The target is a DUF4411 family protein from Actinomyces. The site considered here is a mostly helical surface that mixes nonpolar and charged side chains.

Target sequence: MSYTLDTNTLINMERRYLRDLFTSLWDTLEAAAHQGEVCMCETAHKELDRGGDGLASWAKSIPDFICTATNDELATVANISRDHPGWAQGQKNYRDPFIIAHAKRDGLVIVTEEGRKGPNTIDKNQTIPNIADEYRVECITFFDLLRVQGWKF

Starting binder, a 63-residue minibinder: MPEGYTKETIKKFGKEKKDEDFNKKAKEFIKKLLNGEFDELSDALEEAVIHFPEFLEWYEKNK

Co-folded model of the target and the binder:
């Protein structure tokens, strides 16, 4: 089973797990990325790059870690935007439909810290897990990923 | 409502509104392209699928 990272998951890791103190964690993540077990969609990487830090460069340095969108994924993104305009067309969430579309196309599990909200949630307050459920895409947390992969530090 | 409205007149107004909405979105998108608001073609495509999803539908019908 392969996984794709929400942008904020990677940002939170960089902030919380300093590379010189958590060397084995970062080595394990990078090895998984090299093996194709963990990926990031191109649109999510563009969001990292706008921050201008070393995280975007690190992600780009790993062969095949960043996946280019296909026409199938773009059609899914358009459907999400049509069905959930208040969520997808807002500035905060406009990269998130691309993450879901990529996971759907390749049968991936999304790694995100966002939580599910109730069935009556209006579009602007929707979350990645809520919309992913509509597309039968599974979401797990970073700690869930560690448990499923058996990664221990 | 004026008495000149018929079933066919109501259908025509609905189609004209859809065409006007499409044309408005197309003009706004083309203006952004011509003004150089996108750094790369992929950025323009991403903008289109999010804010102008009708464009993919139009392309498939007219290619």
């Amino acid at each position: 089973m392969s996984y794709t990272l929400d942008t904020n998951t990677l940002i939170n890791m960089e902030r919380r797990y300093l590379r010189d103190l958590f060397t084995s964690l970062w080595d394990t993540l990078e090895a998984a990325a090299h093996q194709g077990e963990v990926c990031m969609c191109e649109t999510a990487h563009k969001e990292l790059d706008r921050g201008g830090d070393g995280l975007a460069s690190w992600a780009k340095s790993i062969p095949d870690f960043i996946c280019t969108a296909t026409n199938d994924e773009l059609a899914t993104v358009a459907n999400i935007s049509r069905d959930h305009p208040g969520w997808a067309q807002g500035q905060k969430n406009y990269r998130d439909p691309f993450i879901i579309a990529h996971a759907k196309r390749d049968g991936l599990v999304i790694v995100t810290e966002e939580g599910r909200k109730g069935p009556n949630t209006i579009d602007k307050n929707q979350t990645i897990p809520n919309i992913a459920d509509e597309y039968r895409v599974e979401c797990i947390t970073f700690f869930d990923l560690l448990r499923v992969q058996g990664w221990k530090f | 409502m004026p008495e000149g409205y018929t079933k066919e007149t109501i259908k025509k107004f609905g189609k004209e509104k859809k065409d006007e909405d499409f044309n408005k979105k197309a003009k706004e998108f083309i203006k952004k392209l011509l003004n150089g608001e996108f750094d790369e073609l992929s950025d323009a495509l991403e903008e289109a699928v999010i804010h102008f999803p009708e464009f993919l539908e139009w392309y498939e019908k007219n290619k």

All structures and outcomes here are computed predictions, not laboratory measurements. Each trial makes replacements in the working design, the best binder so far. Initially this is the starting binder, which the model cannot place reliably on the target.

## Trial 1

What does methionine in place of Pro53 do?

Prediction: The variant is inferior by the score. Neither version of this binder loop has a reliable placement, so contacts cannot explain the difference.

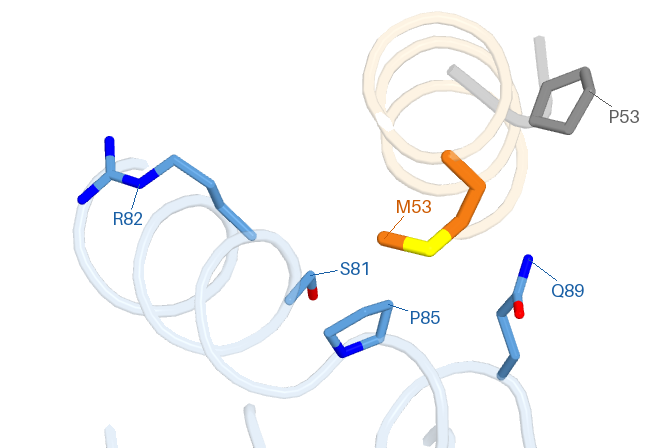
Methionine (orange) in place of Pro53 (gray, overlaid on the new pose), with target Ser81, Arg82, Pro85 and Gln89 (blue). Only one of the repeated predictions is pictured each time, with dashes for its possible hydrogen bonds; the discussion ignores those that don't recur across predictions.

## Trial 2

How do leucine in place of Ile10, glycine in place of Asp19 and alanine in place of Glu47 fare?

Prediction: The variant is expected to be a far stronger binder and becomes the working design. It now docks convincingly, though only Ala47, in helix 3, even grazes the target, at Tyr94. Removing a charge beside that ring may help, but no replacement is tested alone.

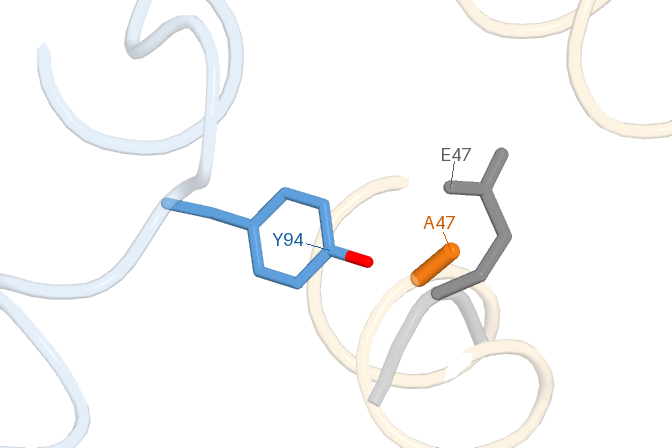
Alanine in place of Glu47, with target Tyr94.

## Trial 3

What about tryptophan in place of Lys25?

Prediction: It is predicted to destabilize the complex greatly. Lys25, in helix 2, brushes target Gln89, while tryptophan makes no lasting contact. Binder Met1 and Glu3 also lose backbone hydrogen bonds to target Ala69 and Asn71, suggesting that the bulky ring shifts the binder.

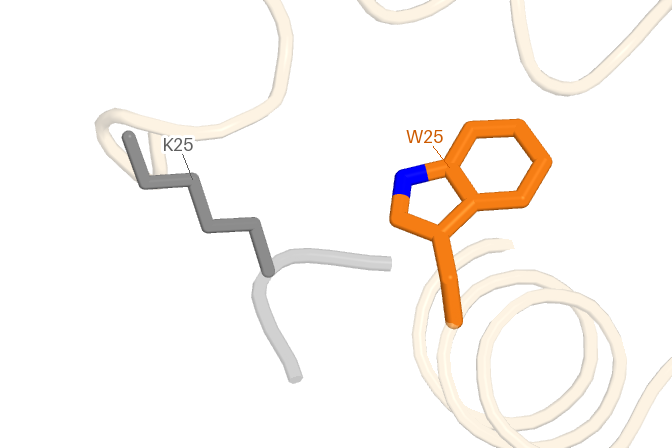
Tryptophan in place of Lys25, with the old binder overlaid on the new pose.

## Trial 4

What follows from tyrosine in place of Leu45?

Prediction: A far weaker binder is expected. Leu45, in helix 3, rests against target Leu74, a nonpolar pairing that tyrosine loses. Binder Met1 and Pro2 also lose contacts with the target's Ala69–Thr70 loop. Leucine's size and shape probably suit this spot better.

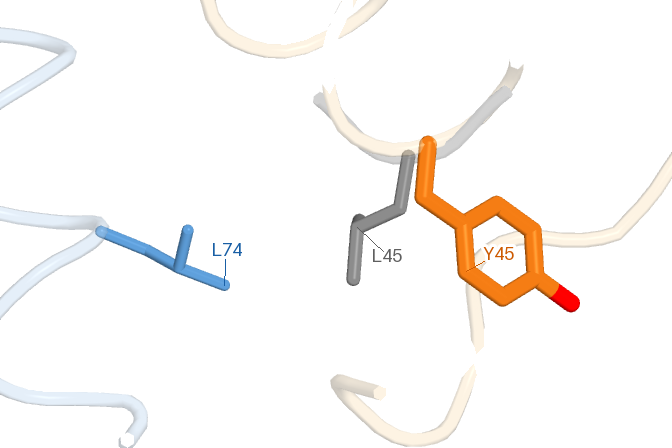
Tyrosine in place of Leu45, with target Leu74.

## Trial 5

What happens with methionine in place of Pro2, glutamate in place of Pro53 and asparagine in place of Leu56?

Prediction: The variant is far inferior by the score and has no reliable placement. In the working design, Pro2 lies along target Ala69, Thr70, Asn71 and Leu74, Pro53 meets Ala78, Ser81 and Arg82, and Leu56 covers Leu74. Losing any of this nonpolar packing could be responsible.

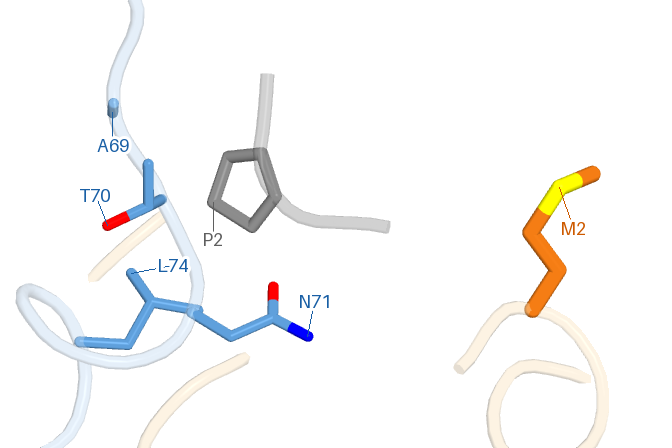
Methionine in place of Pro2, overlaid on the earlier pose, with target Ala69, Thr70, Asn71 and Leu74.

## Trial 6

How does methionine in place of Ile50 compare?

Prediction: It is expected to be a weaker binder. Ile50, in helix 3, nestles among target Val77, Ala88, Gln89, Tyr94, Pro97 and Phe98. Methionine keeps most of this, and the backbone hydrogen bonds to Ser81 and Gln89, but stops packing against Gln89. Branched isoleucine may fit this largely nonpolar pocket more snugly.

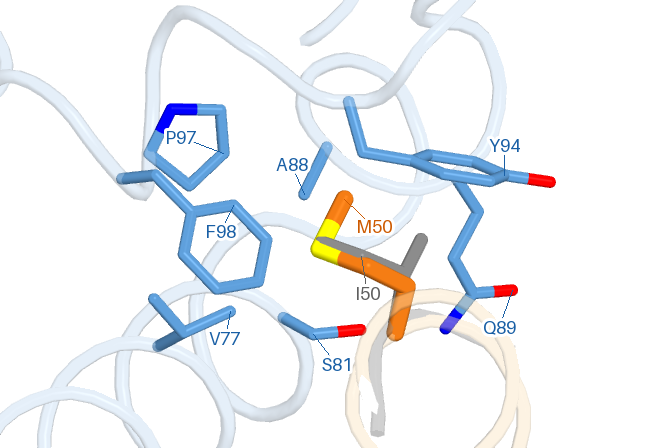
Methionine in place of Ile50, with target Val77, Ala88, Gln89, Tyr94, Pro97 and Phe98.

## Trial 7

What comes of tyrosine in place of Lys17, tryptophan in place of Lys25 and phenylalanine in place of Ala47?

Prediction: The complex is predicted to be greatly destabilized. No new ring engages the target, and the light contacts with its Gln89 and Tyr94 vanish. Binder Asp43 gains a salt bridge with target Arg95, to little avail. Trp25 fares badly alone and could account for the result.

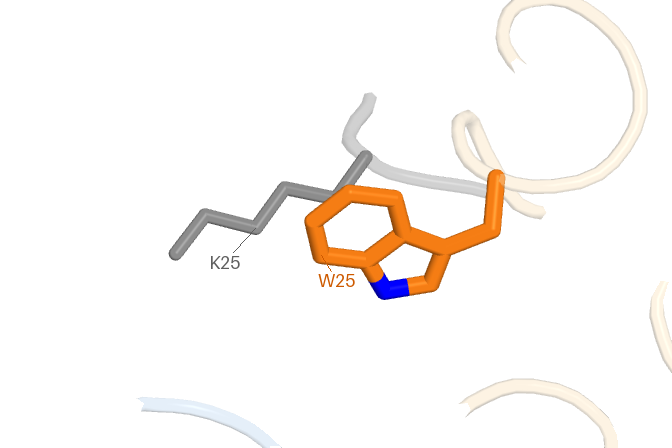
Tryptophan in place of Lys25, with the old binder overlaid on the new pose.

## Trial 8

What about tryptophan in place of Lys25, glutamine in place of Ser42 and leucine in place of His51?

Prediction: By the score, this is far inferior, and docking becomes uncertain. In the working design, Ser42 hydrogen-bonds to target Lys46 and His51 leans on target Gln89. Their importance is unclear, because Trp25 is again present.

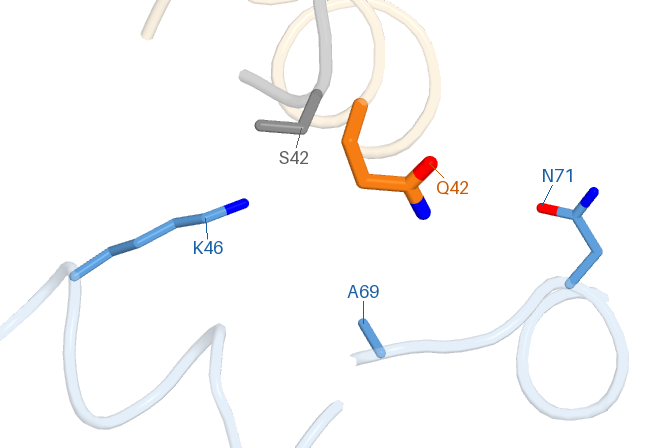
Glutamine in place of Ser42, with target Lys46, Ala69 and Asn71.

## Trial 9

How do asparagine in place of Pro2, tyrosine in place of Glu3 and aspartate in place of Pro53 fare?

Prediction: A far weaker binder is expected, with no dependable pose. Glu3's backbone hydrogen bond to target Asn71 and the packing of both prolines can no longer be traced. Proline stiffens loops as well as packing, which may matter here.

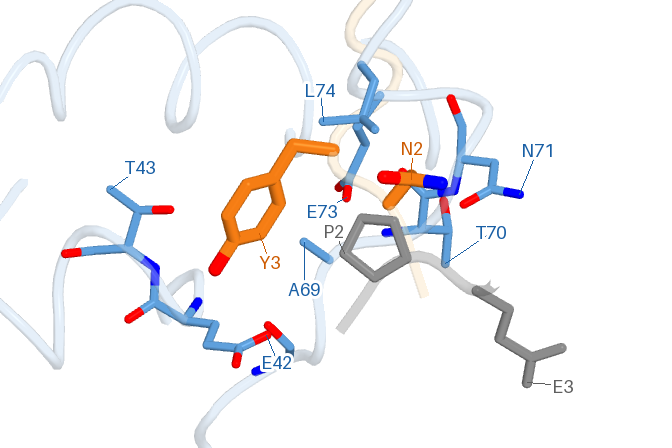
Asparagine and tyrosine in place of Pro2 and Glu3, overlaid on the earlier pose, with target Ala69, Thr70, Asn71 and Leu74.

## Trial 10

What does aspartate in place of Glu54 do?

Prediction: It is predicted to stabilize the complex and is carried forward. Glu54, in helix 4, only skims target Arg82, whereas aspartate forms a salt bridge with it. The shorter side chain probably positions the same charge better. Elsewhere, binder Asp43 pairs with target Arg95, and binder Met1 loses its backbone bond to Ala69.

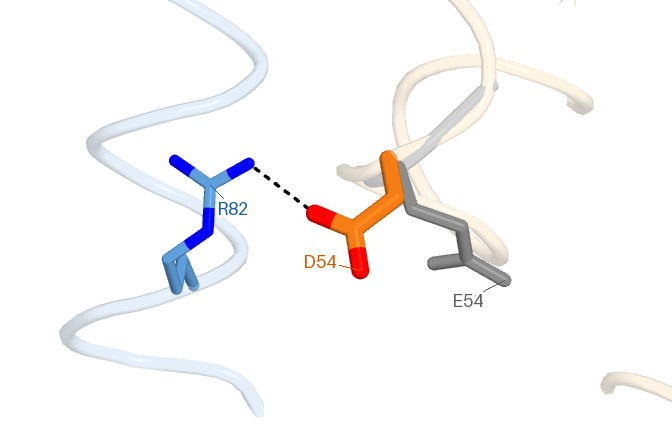
Aspartate in place of Glu54, with target Arg82.

## Trial 11

What happens with glutamate in place of Lys15, leucine in place of Phe22 and asparagine in place of Glu28?

Prediction: The variant is superior by the score and becomes the working design. None of these positions holds a steady target contact, so the effect seems indirect. Binder Met1 now packs against target Glu42 and Ala69, and binder Tyr5 gains a hydrogen bond to Asn71 as Glu3 loses one.

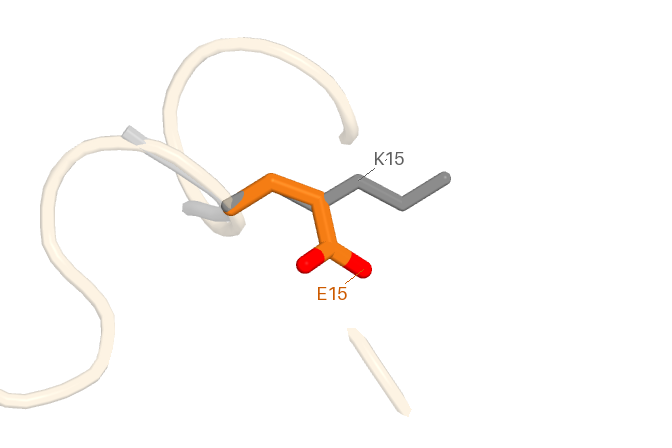
Glutamate in place of Lys15, with no target residue nearby.

## Trial 12

What follows from threonine in place of Tyr5 and tryptophan in place of both Ser42 and Ile50?

Prediction: The variant is expected to bind far more weakly. Thr5 loses tyrosine's hold on target Asn71 and Leu74, and Trp42 trades the hydrogen bond to Lys46 for packing around Ala69. Trp50 reaches target Ile80 and Trp87 but leaves Gln89 and Phe98. The added bulk may displace well-fitted contacts.

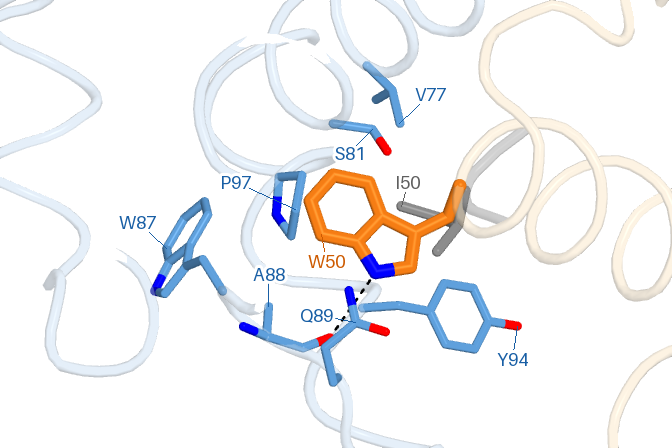
Tryptophan in place of Ile50, with target Val77, Ser81, Trp87, Ala88, Gln89, Tyr94 and Pro97.

## Trial 13

How does glutamine in place of Asp43 compare?

Prediction: The score is essentially unchanged, and Asp43 stays. Neutral glutamine gives up this helix 3 position's salt bridge with target Lys46, and binder Glu46 loses its bridge to target Arg95. These pairings appear dispensable.

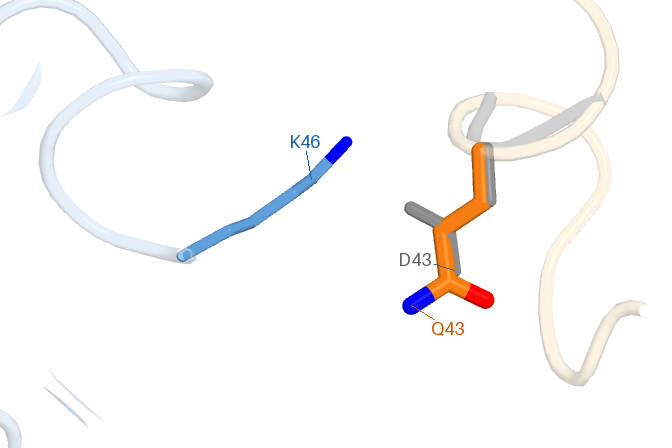
Glutamine in place of Asp43, with target Lys46.

## Trial 14

What about lysine in place of Asp39?

Prediction: Binding is expected to be about the same, and Asp39 stays. Neither side chain at this loop position engages the target, which probably explains why reversing the charge matters little.

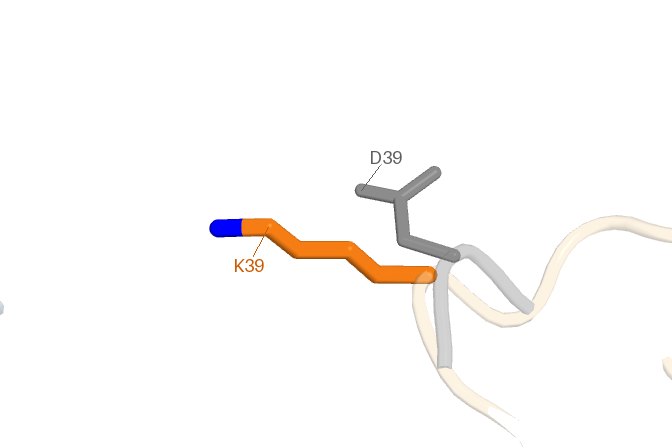
Lysine in place of Asp39, with no target residue nearby.

## Trial 15

What comes of tyrosine in place of Lys25, tryptophan in place of Asp43 and glutamine in place of Asp54?

Prediction: Together they are predicted to destabilize the complex. Tyr25 packs against target Gln91, and Trp43 against target Lys46, Arg50 and Tyr94. However, the salt bridges of binder positions 43, 46 and 54 are lost. Given trials 10 and 13, the one to target Arg82 may be the costliest.

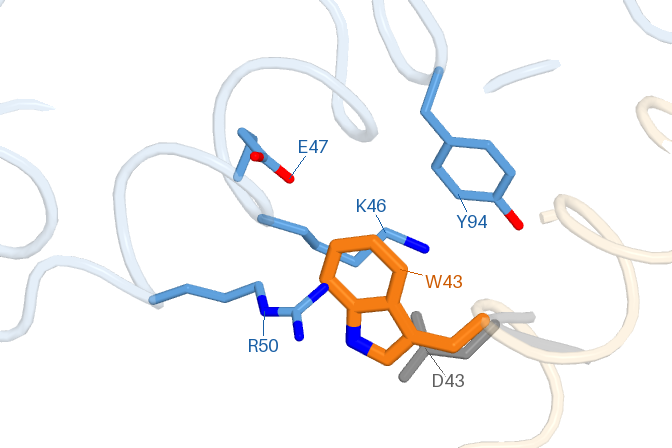
Tryptophan in place of Asp43, with target Lys46, Glu47, Arg50 and Tyr94.

## Trial 16

How do isoleucine in place of Glu40, glutamate in place of Asp43 and alanine in place of Leu45 fare?

Prediction: They are far inferior by the score. Ile40 stays clear of the target, and Glu43 preserves the salt bridge with target Lys46. Small Ala45 hardly reaches target Leu74, making it the likeliest cause. Binder Met1 also loses its hold on target Glu42 and Ala69.

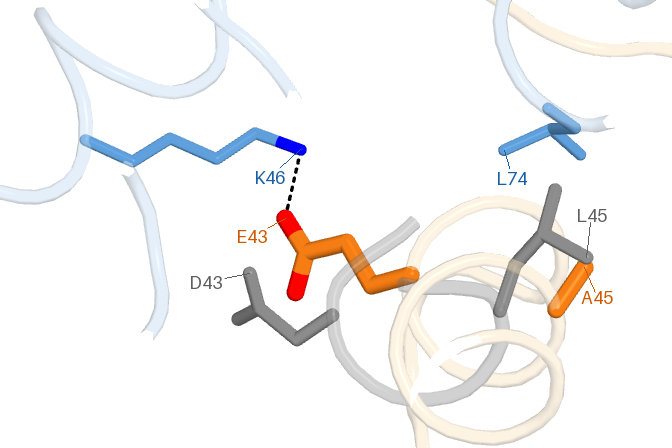
Glutamate and alanine in place of Asp43 and Leu45, with target Lys46 and Leu74.

## Trial 17

What happens with lysine in place of Asp43, arginine in place of Ile50 and serine in place of Pro53?

Prediction: A far weaker binder is expected, and the model cannot settle on a placement. In the working pose, Lys43 would face like-charged target Lys46, Arg50 would bring charge into the nonpolar pocket, and Ser53 would offer less packing against target Ser81 and Arg82. Any could contribute.

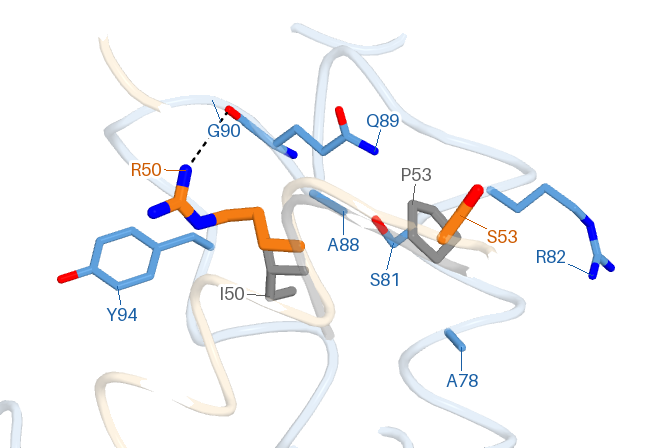
Arginine and serine in place of Ile50 and Pro53, with target Ser81, Arg82, Ala88, Gln89 and Tyr94.

## Trial 18

What follows from lysine in place of Asn23, arginine in place of Leu45 and serine in place of Glu46?

Prediction: The complex is predicted to be greatly destabilized. Lys23 loses a faint contact with target Gln89, and Arg45 leaves target Leu74 for a salt bridge with Glu42. Ser46 still meets target Phe98 but lacks glutamate's bonds to Thr43, Lys46 and Arg95. The new contacts apparently cannot compensate.

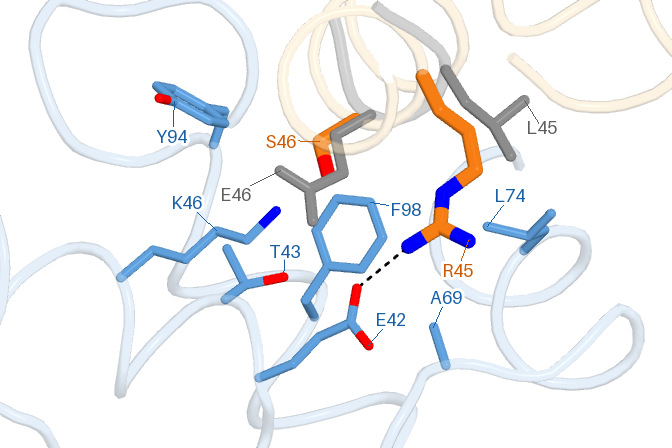
Arginine and serine in place of Leu45 and Glu46, with target Glu42, Thr43, Lys46, Leu74 and Phe98.

## The final design

The best design overall comes from trial 11 and carries Leu10, Glu15, Gly19, Leu22, Asn28, Ala47 and Asp54. It docks confidently and is expected to be a far stronger binder than the start.

Final sequence: MPEGYTKETLKKFGEEKKGEDLNKKAKNFIKKLLNGEFDELSDALEAAVIHFPDFLEWYEKNK

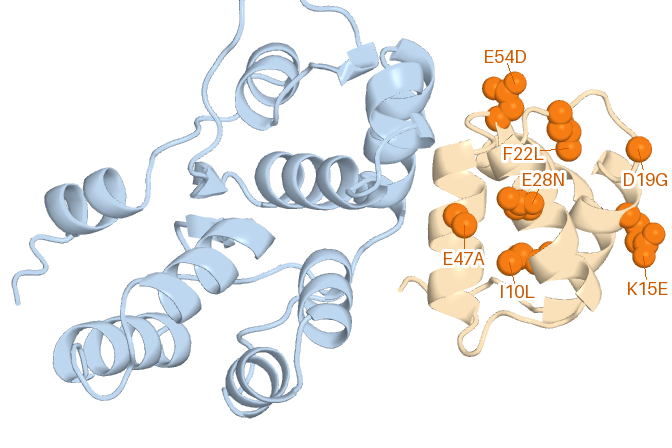
The final complex, with the target pale blue, the binder pale orange and side chains that differ from the start as orange spheres.

## What this target wants

The predictions favor well-fitted nonpolar side chains on binder helix 3: isoleucine at 50 in the pocket around target Val77, Tyr94 and Phe98, and leucine at 45 against target Leu74. Binder Val49 and Leu56 extend this packing.

Around that core, they favor aspartate at 54 for target Arg82. Binder Met1, Pro2 and Tyr5 line the target surface near Ala69 and Asn71, Pro53 meets Ser81 and Arg82, and Glu46 bonds to Thr43, Lys46 and Arg95. These seem worth keeping, though the evidence is less direct.

Binder positions 39 and 43 tolerate lysine and glutamine, respectively. The predictions argue against tryptophan at 25, tyrosine at 45 and methionine at 50 and, less certainly, against shrinking Leu45 or putting charge at 45 or 50.